Q: How does a nanobody hold a site that mixes nonpolar side chains with glutamines, acidic residues and backbone groups that need hydrogen bonds? The target is UPF0102 protein F4Y95_00310 from a Chloroflexota bacterium.

Target: MPPLPDRKPDSKQALGTAGEDLAATYLQSRGYRIVERNYRRRWGEADIIAVDADGTQVIVEVRSRSDRRYAVEAAQSVGPRKQRQLRRLAHGWLAEQESEIDIRVDVMIIAPDHSGRLAVVAHIQDAIEDEPIDD

Starting nanobody: ELQLVESGGGLVQAGGSLTVSCAASGRISRYKILGWSRQAPGKERELVAVIILNNPPLLADTVKGRFTISRDNAKNTLYLQMNSLKPEDTAMYYCAAVKLGSDDAEYWGQGTQVTVSG

A model of the two together, with the target as the first chain:
């Protein structure tokens, strides 16, 4: 049985794009207002910038997987380099807004549900903290 | 470091029920991801059930409808209730607590054996 060349599915990029679209729709359904998509600066990029129902600014990192079995791995894939990038991006965004409004970084995990349709597996609020403020 | 100790495993007949527990040495409420994995002989470890804070639990398709994950923050204990057990559920069951976004920031127990006969 001859091995076929590994065909990395172009579906990874399509899955990521579909996942980000679903994440934005999900956030809007939860009372968020989408401010920016694919926000890019020389120091980093954010998938979604939104304002939650309480007025808090939120940077959302979206991680899509082809199977919900990878939900924990998807969360862990936001590693130290990406965390530093997202924190730097958050500070830059606040400076650009000329505001002292609070900002946080959330992670959203997207994967197919049992019917095979993409769904929000988890919305991990305030997912990237350097140190606990109280501890 | 957080230490996790599983207990409650054993031998059970097919169709039976069992609850396994995971006692933590520290506050499990500090971890956004808590879960159970299992490893059968000759197979890779697989995720069984996970709680991601403020989200509905995730269960593997093979155990959905039969297993329930829960936690008691006051007792620092994570539970896996297993009903309608099948021989294919036979495995070492491991508890885990995971720090989000950290490399190698996973804490695992040593496991508890569940054996389903019949």
């Amino acid at each position: 049985m001859p091995p076929l060349p590994d065909r990395k599915p172009d579906s990874k990029q399509a899955l990521g794009t579909a996942g980000e679209d679903l994440a934005a729709t999900y956030l809007q359904s939860r009372g968020y207002r989408i401010v920016e998509r694919n926000y890019r600066r020389r120091w980093g990029e954010a998938d979604i910038i939104a304002v939650d129902a309480d007025g808090t600014q939120v940077i959302v990192e979206v991680r899509s997987r082809s199977d919900r079995r990878y939900a924990v791995e998807a969360a862990q894939s936001v590693g130290p380099r990406k965390q530093r990038q997202l924190r730097r991006l958050a500070h830059g965004w606040l400076a650009e807004q000329e505001s002292e409004i609070d900002i946080r970084v959330d992670v959203m995990i997207i994967a197919p549900d049992h019917s095979g349709r993409l769904a929000v597996v988890a919305h991990i609020q305030d997912a990237i903290e350097d140190e606990p403020i109280d501890d | 470091e957080l230490q996790l100790v599983e207990s409650g495993g054993g031998l059970v007949q097919a169709g039976g029920s069992l609850t396994v527990s995971c006692a933590a040495s520290g506050r499990i409420s500090r971890y956004k991801i808590l879960g159970w994995s299992r490893q059968a002989p000759g197979k890779e470890r697989e995720l069984v059930a996970v709680i991601i804070l403020n989200n509905p639990p995730l269960l593997a398709d093979t155990v959905k409808g039969r297993f329930t994950i829960s936690r008691d923050n006051a007792k620092n204990t994570l539970y896996l209730q297993m009903n309608s057990l099948k021989p294919e559920d036979t495995a070492m069951y491991y508890c885990a607590a995971v720090k989000l976004g950290s490399d190698d920031a996973e804490y695992w127990g040593q496991g508890t054996q569940v054996t389903v006969s019949g």

A: It has to cover the nonpolar surface while giving partners to the polar groups it takes out of water. Every structure here is modeled, so each effect on binding is a prediction rather than a measurement. Numbering runs sequentially along each chain.

Q: What does V98P do in CDR3?

A: Its predicted effect is negative. Binder Val98 rests against target Gln76, whereas proline meets target Val72. The pose moves, and binder Ile33 loses its own contact with Val72.

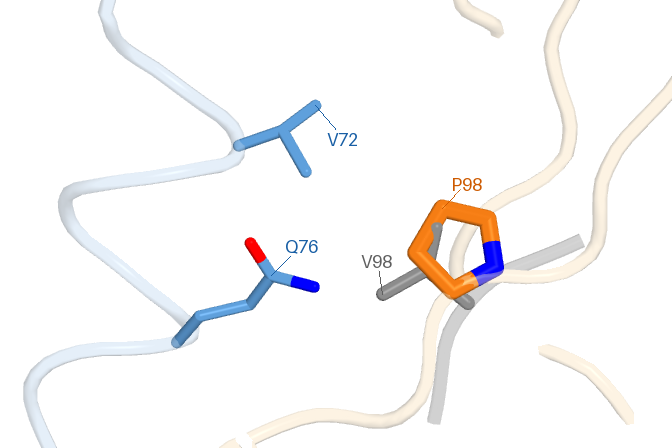
V98P, with the old side chain gray, the new one orange, and target Val72 and Gln76 blue. Dashes in these pictures mark polar contacts in a single prediction; only those that persist from model to model count as bonds in the text.

Q: And N55H in CDR2?

A: This mutant is far inferior by the score. Binder Asn55 lies against target Ala122 and hydrogen-bonds to the backbone of target His123. With histidine, no reliable pose emerges, perhaps because the ring cannot reproduce the small amide's bonding geometry.

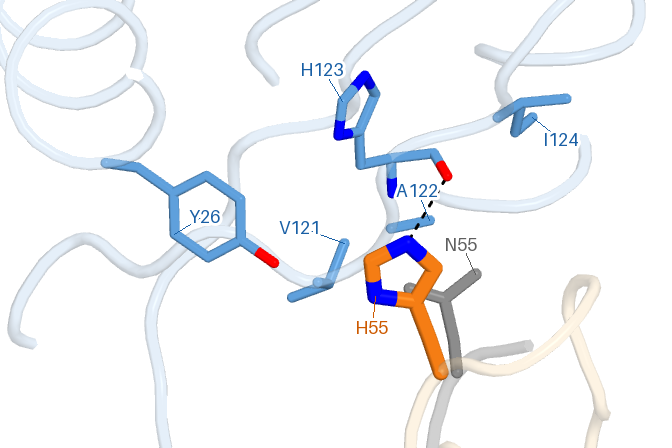
N55H beside target Ala122, His123 and Ile124.

Q: What about Y31I in CDR1?

A: The predicted effect is positive, and this mutant becomes the parent sequence for the next edit. Neither side chain touches the target steadily, so the benefit may be indirect. As the pose adjusts, binder Lys32 gains a hydrogen bond to the backbone of target Asp126, while binder Leu100 leaves target Ala127.

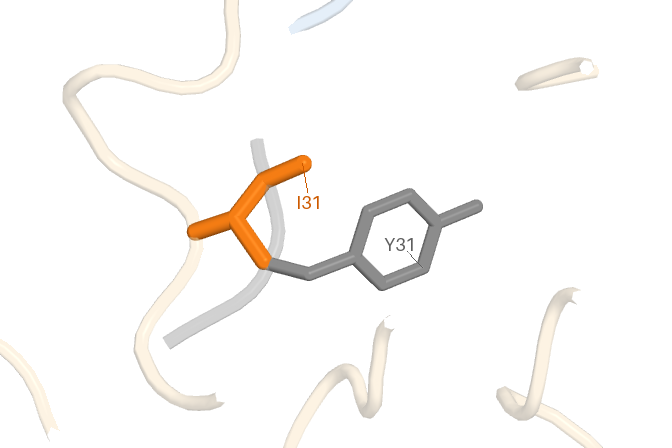
Y31I, with no target residue close enough to draw.

Q: How does E106M fare in CDR3?

A: It has a strongly negative predicted effect. Binder Glu106 hydrogen-bonds to target Gln76, and the methionine mutant cannot be placed with confidence. Losing a good acceptor for the glutamine's amide is a likely cause.

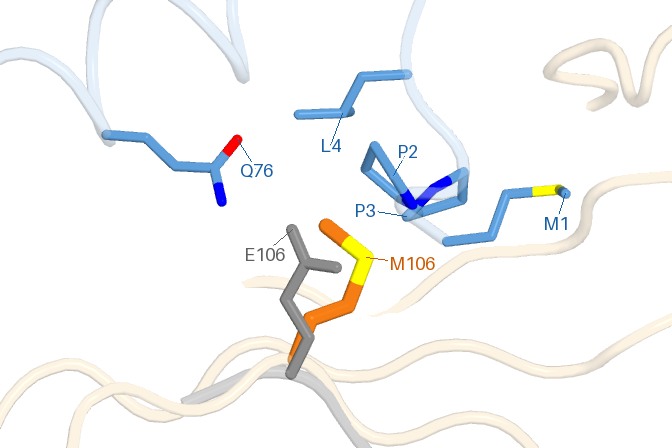
E106M laid onto the parent sequence's pose, near target Met1 and Gln76.

Q: And A96V, at the base of CDR3?

A: By the score, it is inferior to the parent sequence. Neither alanine nor valine holds a steady target contact, so the contacts leave this unexplained.

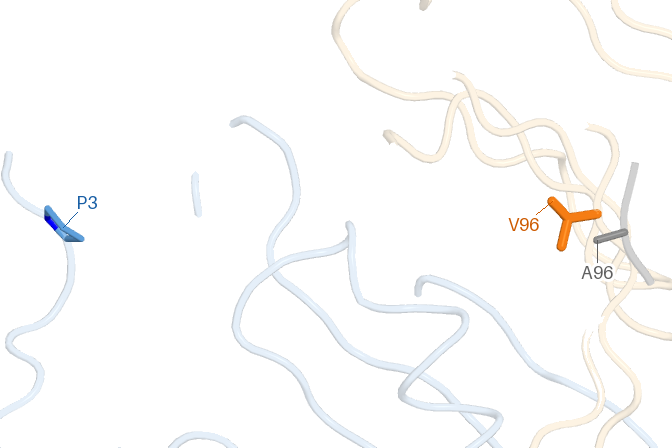
A96V with target Pro3.

Q: What happens with L53T in CDR2?

A: It is superior by the score and joins Y31I in the parent sequence. Binder Leu53 has no lasting target partner, but threonine settles against target Ile124. Its shorter, branched side chain may fit better beside that strand.

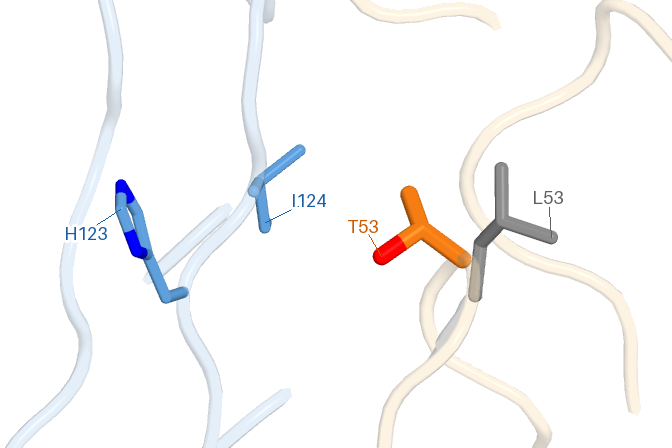
L53T beside target His123 and Ile124.

Q: Back in CDR3, what does E106Y do?

A: The predicted effect is negative. In the parent sequence, Glu106 hydrogen-bonds to target Gln76 and the backbone of target Met1. Tyrosine only leans against Gln76, in an altered pose. Together with the methionine mutant, this suggests that packing cannot replace the carboxylate's bonds.

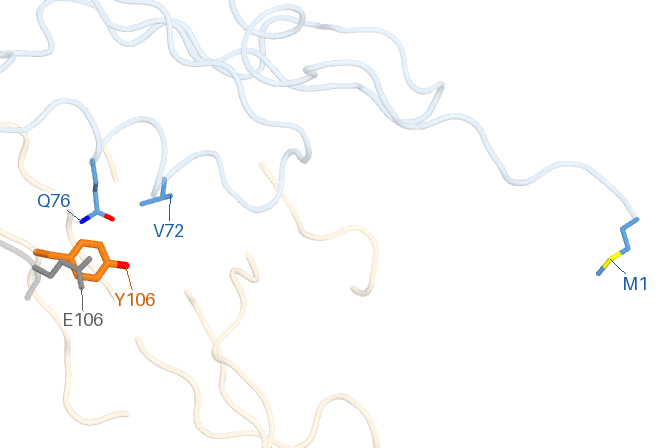
E106Y with target Met1, Val72 and Gln76.

Q: And S102D in the same loop?

A: That mutant is inferior by the score. The backbone of binder Ser102 hydrogen-bonds to target Gln83, whereas aspartate merely grazes target Pro80 and Gln83. Binder Lys32 and Leu100 gain packing as the pose moves, apparently too little to compensate.

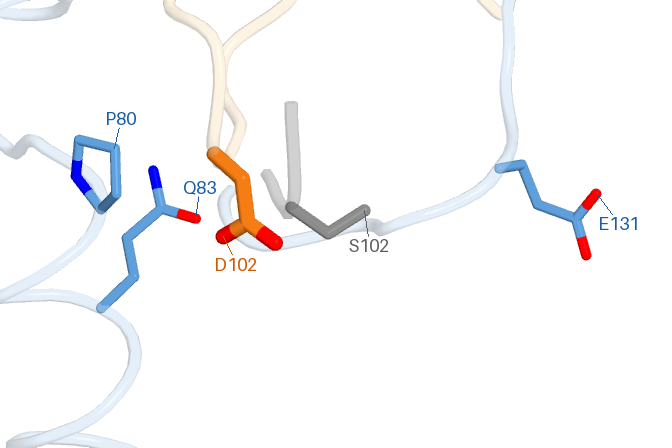
S102D near target Pro80, Gln83 and Glu131.

Q: What about its neighbor, G101A?

A: Adding the methyl group has a negative predicted effect. Binder Gly101 bonds through its backbone to target Gln83. Alanine instead touches target Glu129, and the backbone of binder Leu100 picks up Gln83. Glycine may allow a loop shape that alanine disfavors.

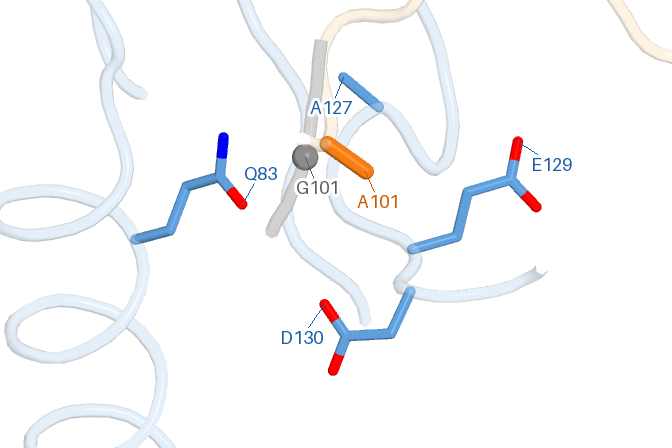
G101A with target Gln83, Ala127, Glu129 and Asp130.

Q: How does K32N compare in CDR1?

A: It is inferior by the score. Binder Lys32 lies against target Ile124 and hydrogen-bonds to the backbone of target Gln125 and Asp126. Asparagine, probably too short to reach, keeps none of these contacts, and the pose changes.

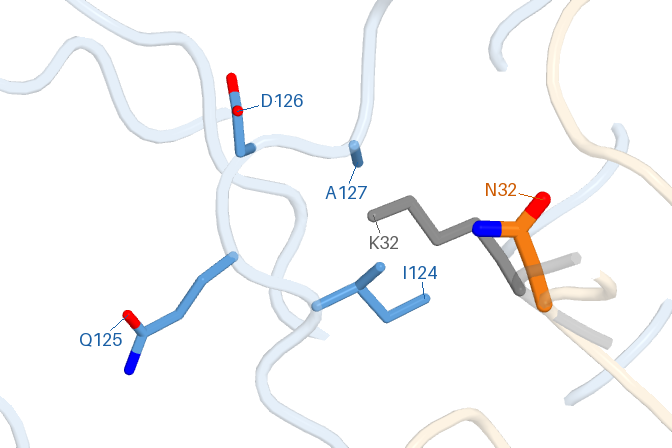
K32N beside target Ile124, Gln125, Asp126 and Ala127.

Q: What does L58N do in CDR2?

A: The predicted effect is negative. Binder Leu58 sits against target Val121. In a shifted pose, asparagine keeps that contact and hydrogen-bonds to both the side chain and backbone of target Arg68. Those bonds may not repay the cost of taking an amide out of water.

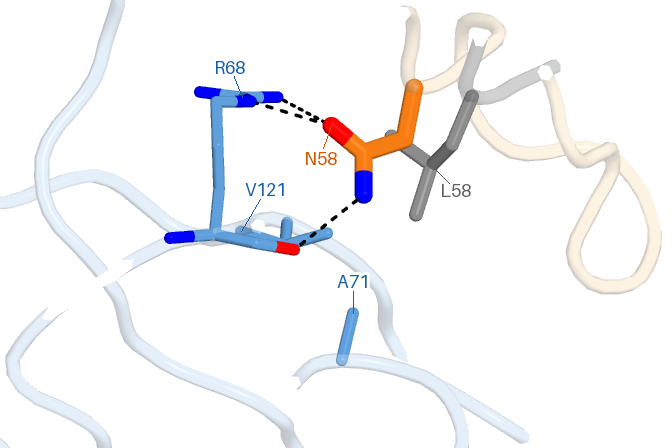
L58N with target Arg68, Ala71 and Val121.

Q: And L58F at the same position?

A: Phenylalanine is also inferior by the score. It leaves target Val121 for Arg68 and Arg69, and binder Lys64 stops packing against target His114. Nonpolar character alone seems insufficient, so leucine's shape probably matters too.

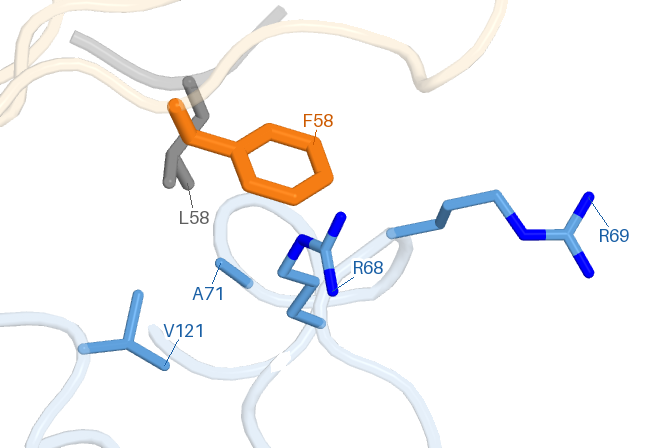
L58F with target Arg68, Arg69, Ala71 and Val121.

Q: What about I52D, also in CDR2?

A: Its predicted effect is strongly negative. Binder Ile52 covers target Ala122 and Ile124, while the aspartate mutant yields no trustworthy pose. Burying a charge against these nonpolar strand residues is likely to be costly.

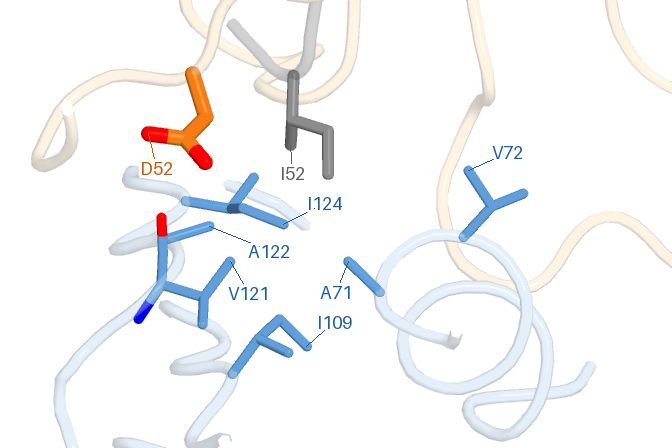
I52D among target residues including Val72, Ala122 and Ile124.

Q: Returning to CDR1, how does K32S fare?

A: Serine is inferior to lysine by the score. Like asparagine, it loses target Ile124 and the backbone bonds to target Gln125 and Asp126. Both mutants suggest that this position needs lysine's reach, and perhaps its charge.

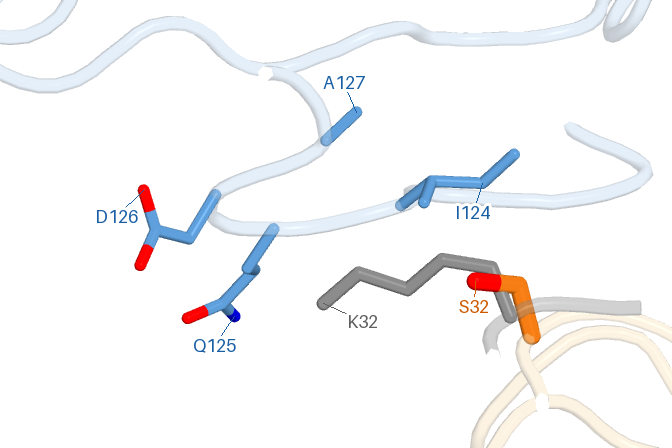
K32S beside target Ile124, Gln125, Asp126 and Ala127.

Q: And G35W, at the end of CDR1?

A: By the score, it is far inferior. Binder Gly35 only brushes target Met1. Tryptophan reaches target Val72, but the pose moves and binder Leu100 loses target Ala75. The bulky ring may disturb the surrounding fit.

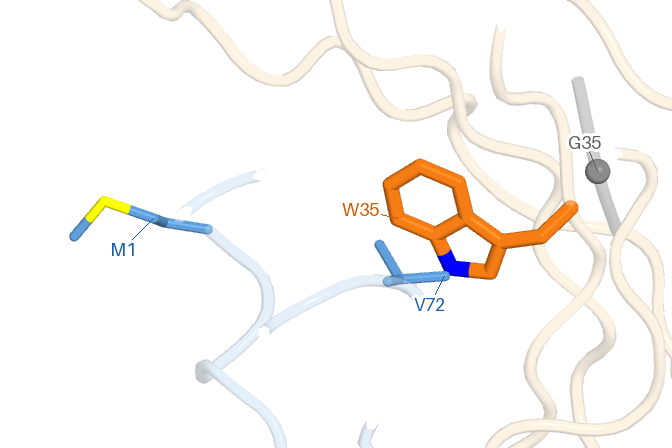
G35W with target Met1 and Val72.

Q: What does D104P do in CDR3?

A: The predicted effect is positive, and the edit enters the parent sequence. Neither residue contacts the target steadily, but the pose changes. Binder Leu2 now meets target Ile133, while binder Arg27 forms a backbone-to-backbone hydrogen bond with Ile133 and a salt bridge with target Asp135. Stiffening CDR3, or removing a negative charge, may help the binder engage this acidic tail.

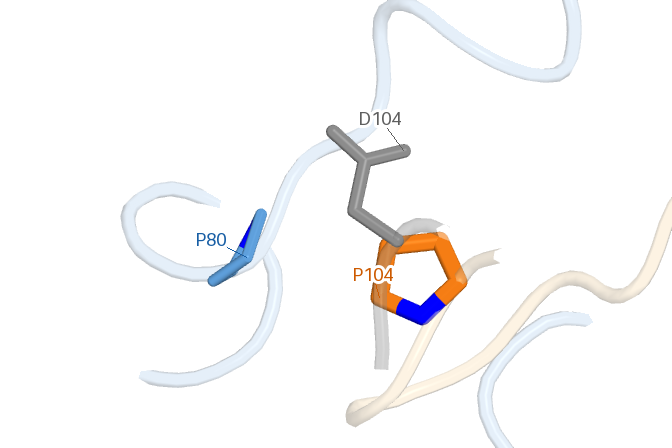
D104P with target Pro80.

Q: Which design ranks highest overall?

A: The one carrying Y31I+L53T+D104P, which is far superior to the start by the score and has a confidently predicted interface.

Its sequence: ELQLVESGGGLVQAGGSLTVSCAASGRISRIKILGWSRQAPGKERELVAVIITNNPPLLADTVKGRFTISRDNAKNTLYLQMNSLKPEDTAMYYCAAVKLGSDPAEYWGQGTQVTVSG

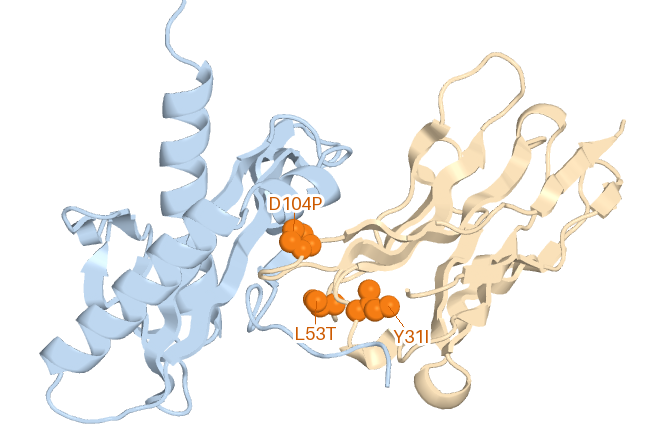
The whole final complex, with the target pale blue, the binder pale orange and the side chains of Y31I+L53T+D104P as orange spheres.

Q: So what does this target want from a binder?

A: The predictions favor a core of aliphatic side chains. Binder Ile52 and Leu58 cover the target strand from Val121 to Ile124, while binder Ile33, Val50, Val98 and Leu100 cover the target's helical Val72, Ala75 and Gln76.

Around that core, they favor polar groups of the proper reach. Binder Asn55 offers a small amide and Lys32 a long cationic side chain to the target backbone. Binder Glu106 offers a carboxylate to target Gln76, and the small Gly101 and Ser102 present their backbones to target Gln83. At the edges, they favor binder Thr53 and Pro104, with Leu2, Ile31 and Tyr107 around target Ile133 and binder Arg27 paired with target Asp135.

The predictions most disfavor a negative charge at binder position 52, histidine at 55, methionine at 106 and a bulky ring at 35. They also argue against shortening Lys32 or trading Leu58's fit for extra contacts.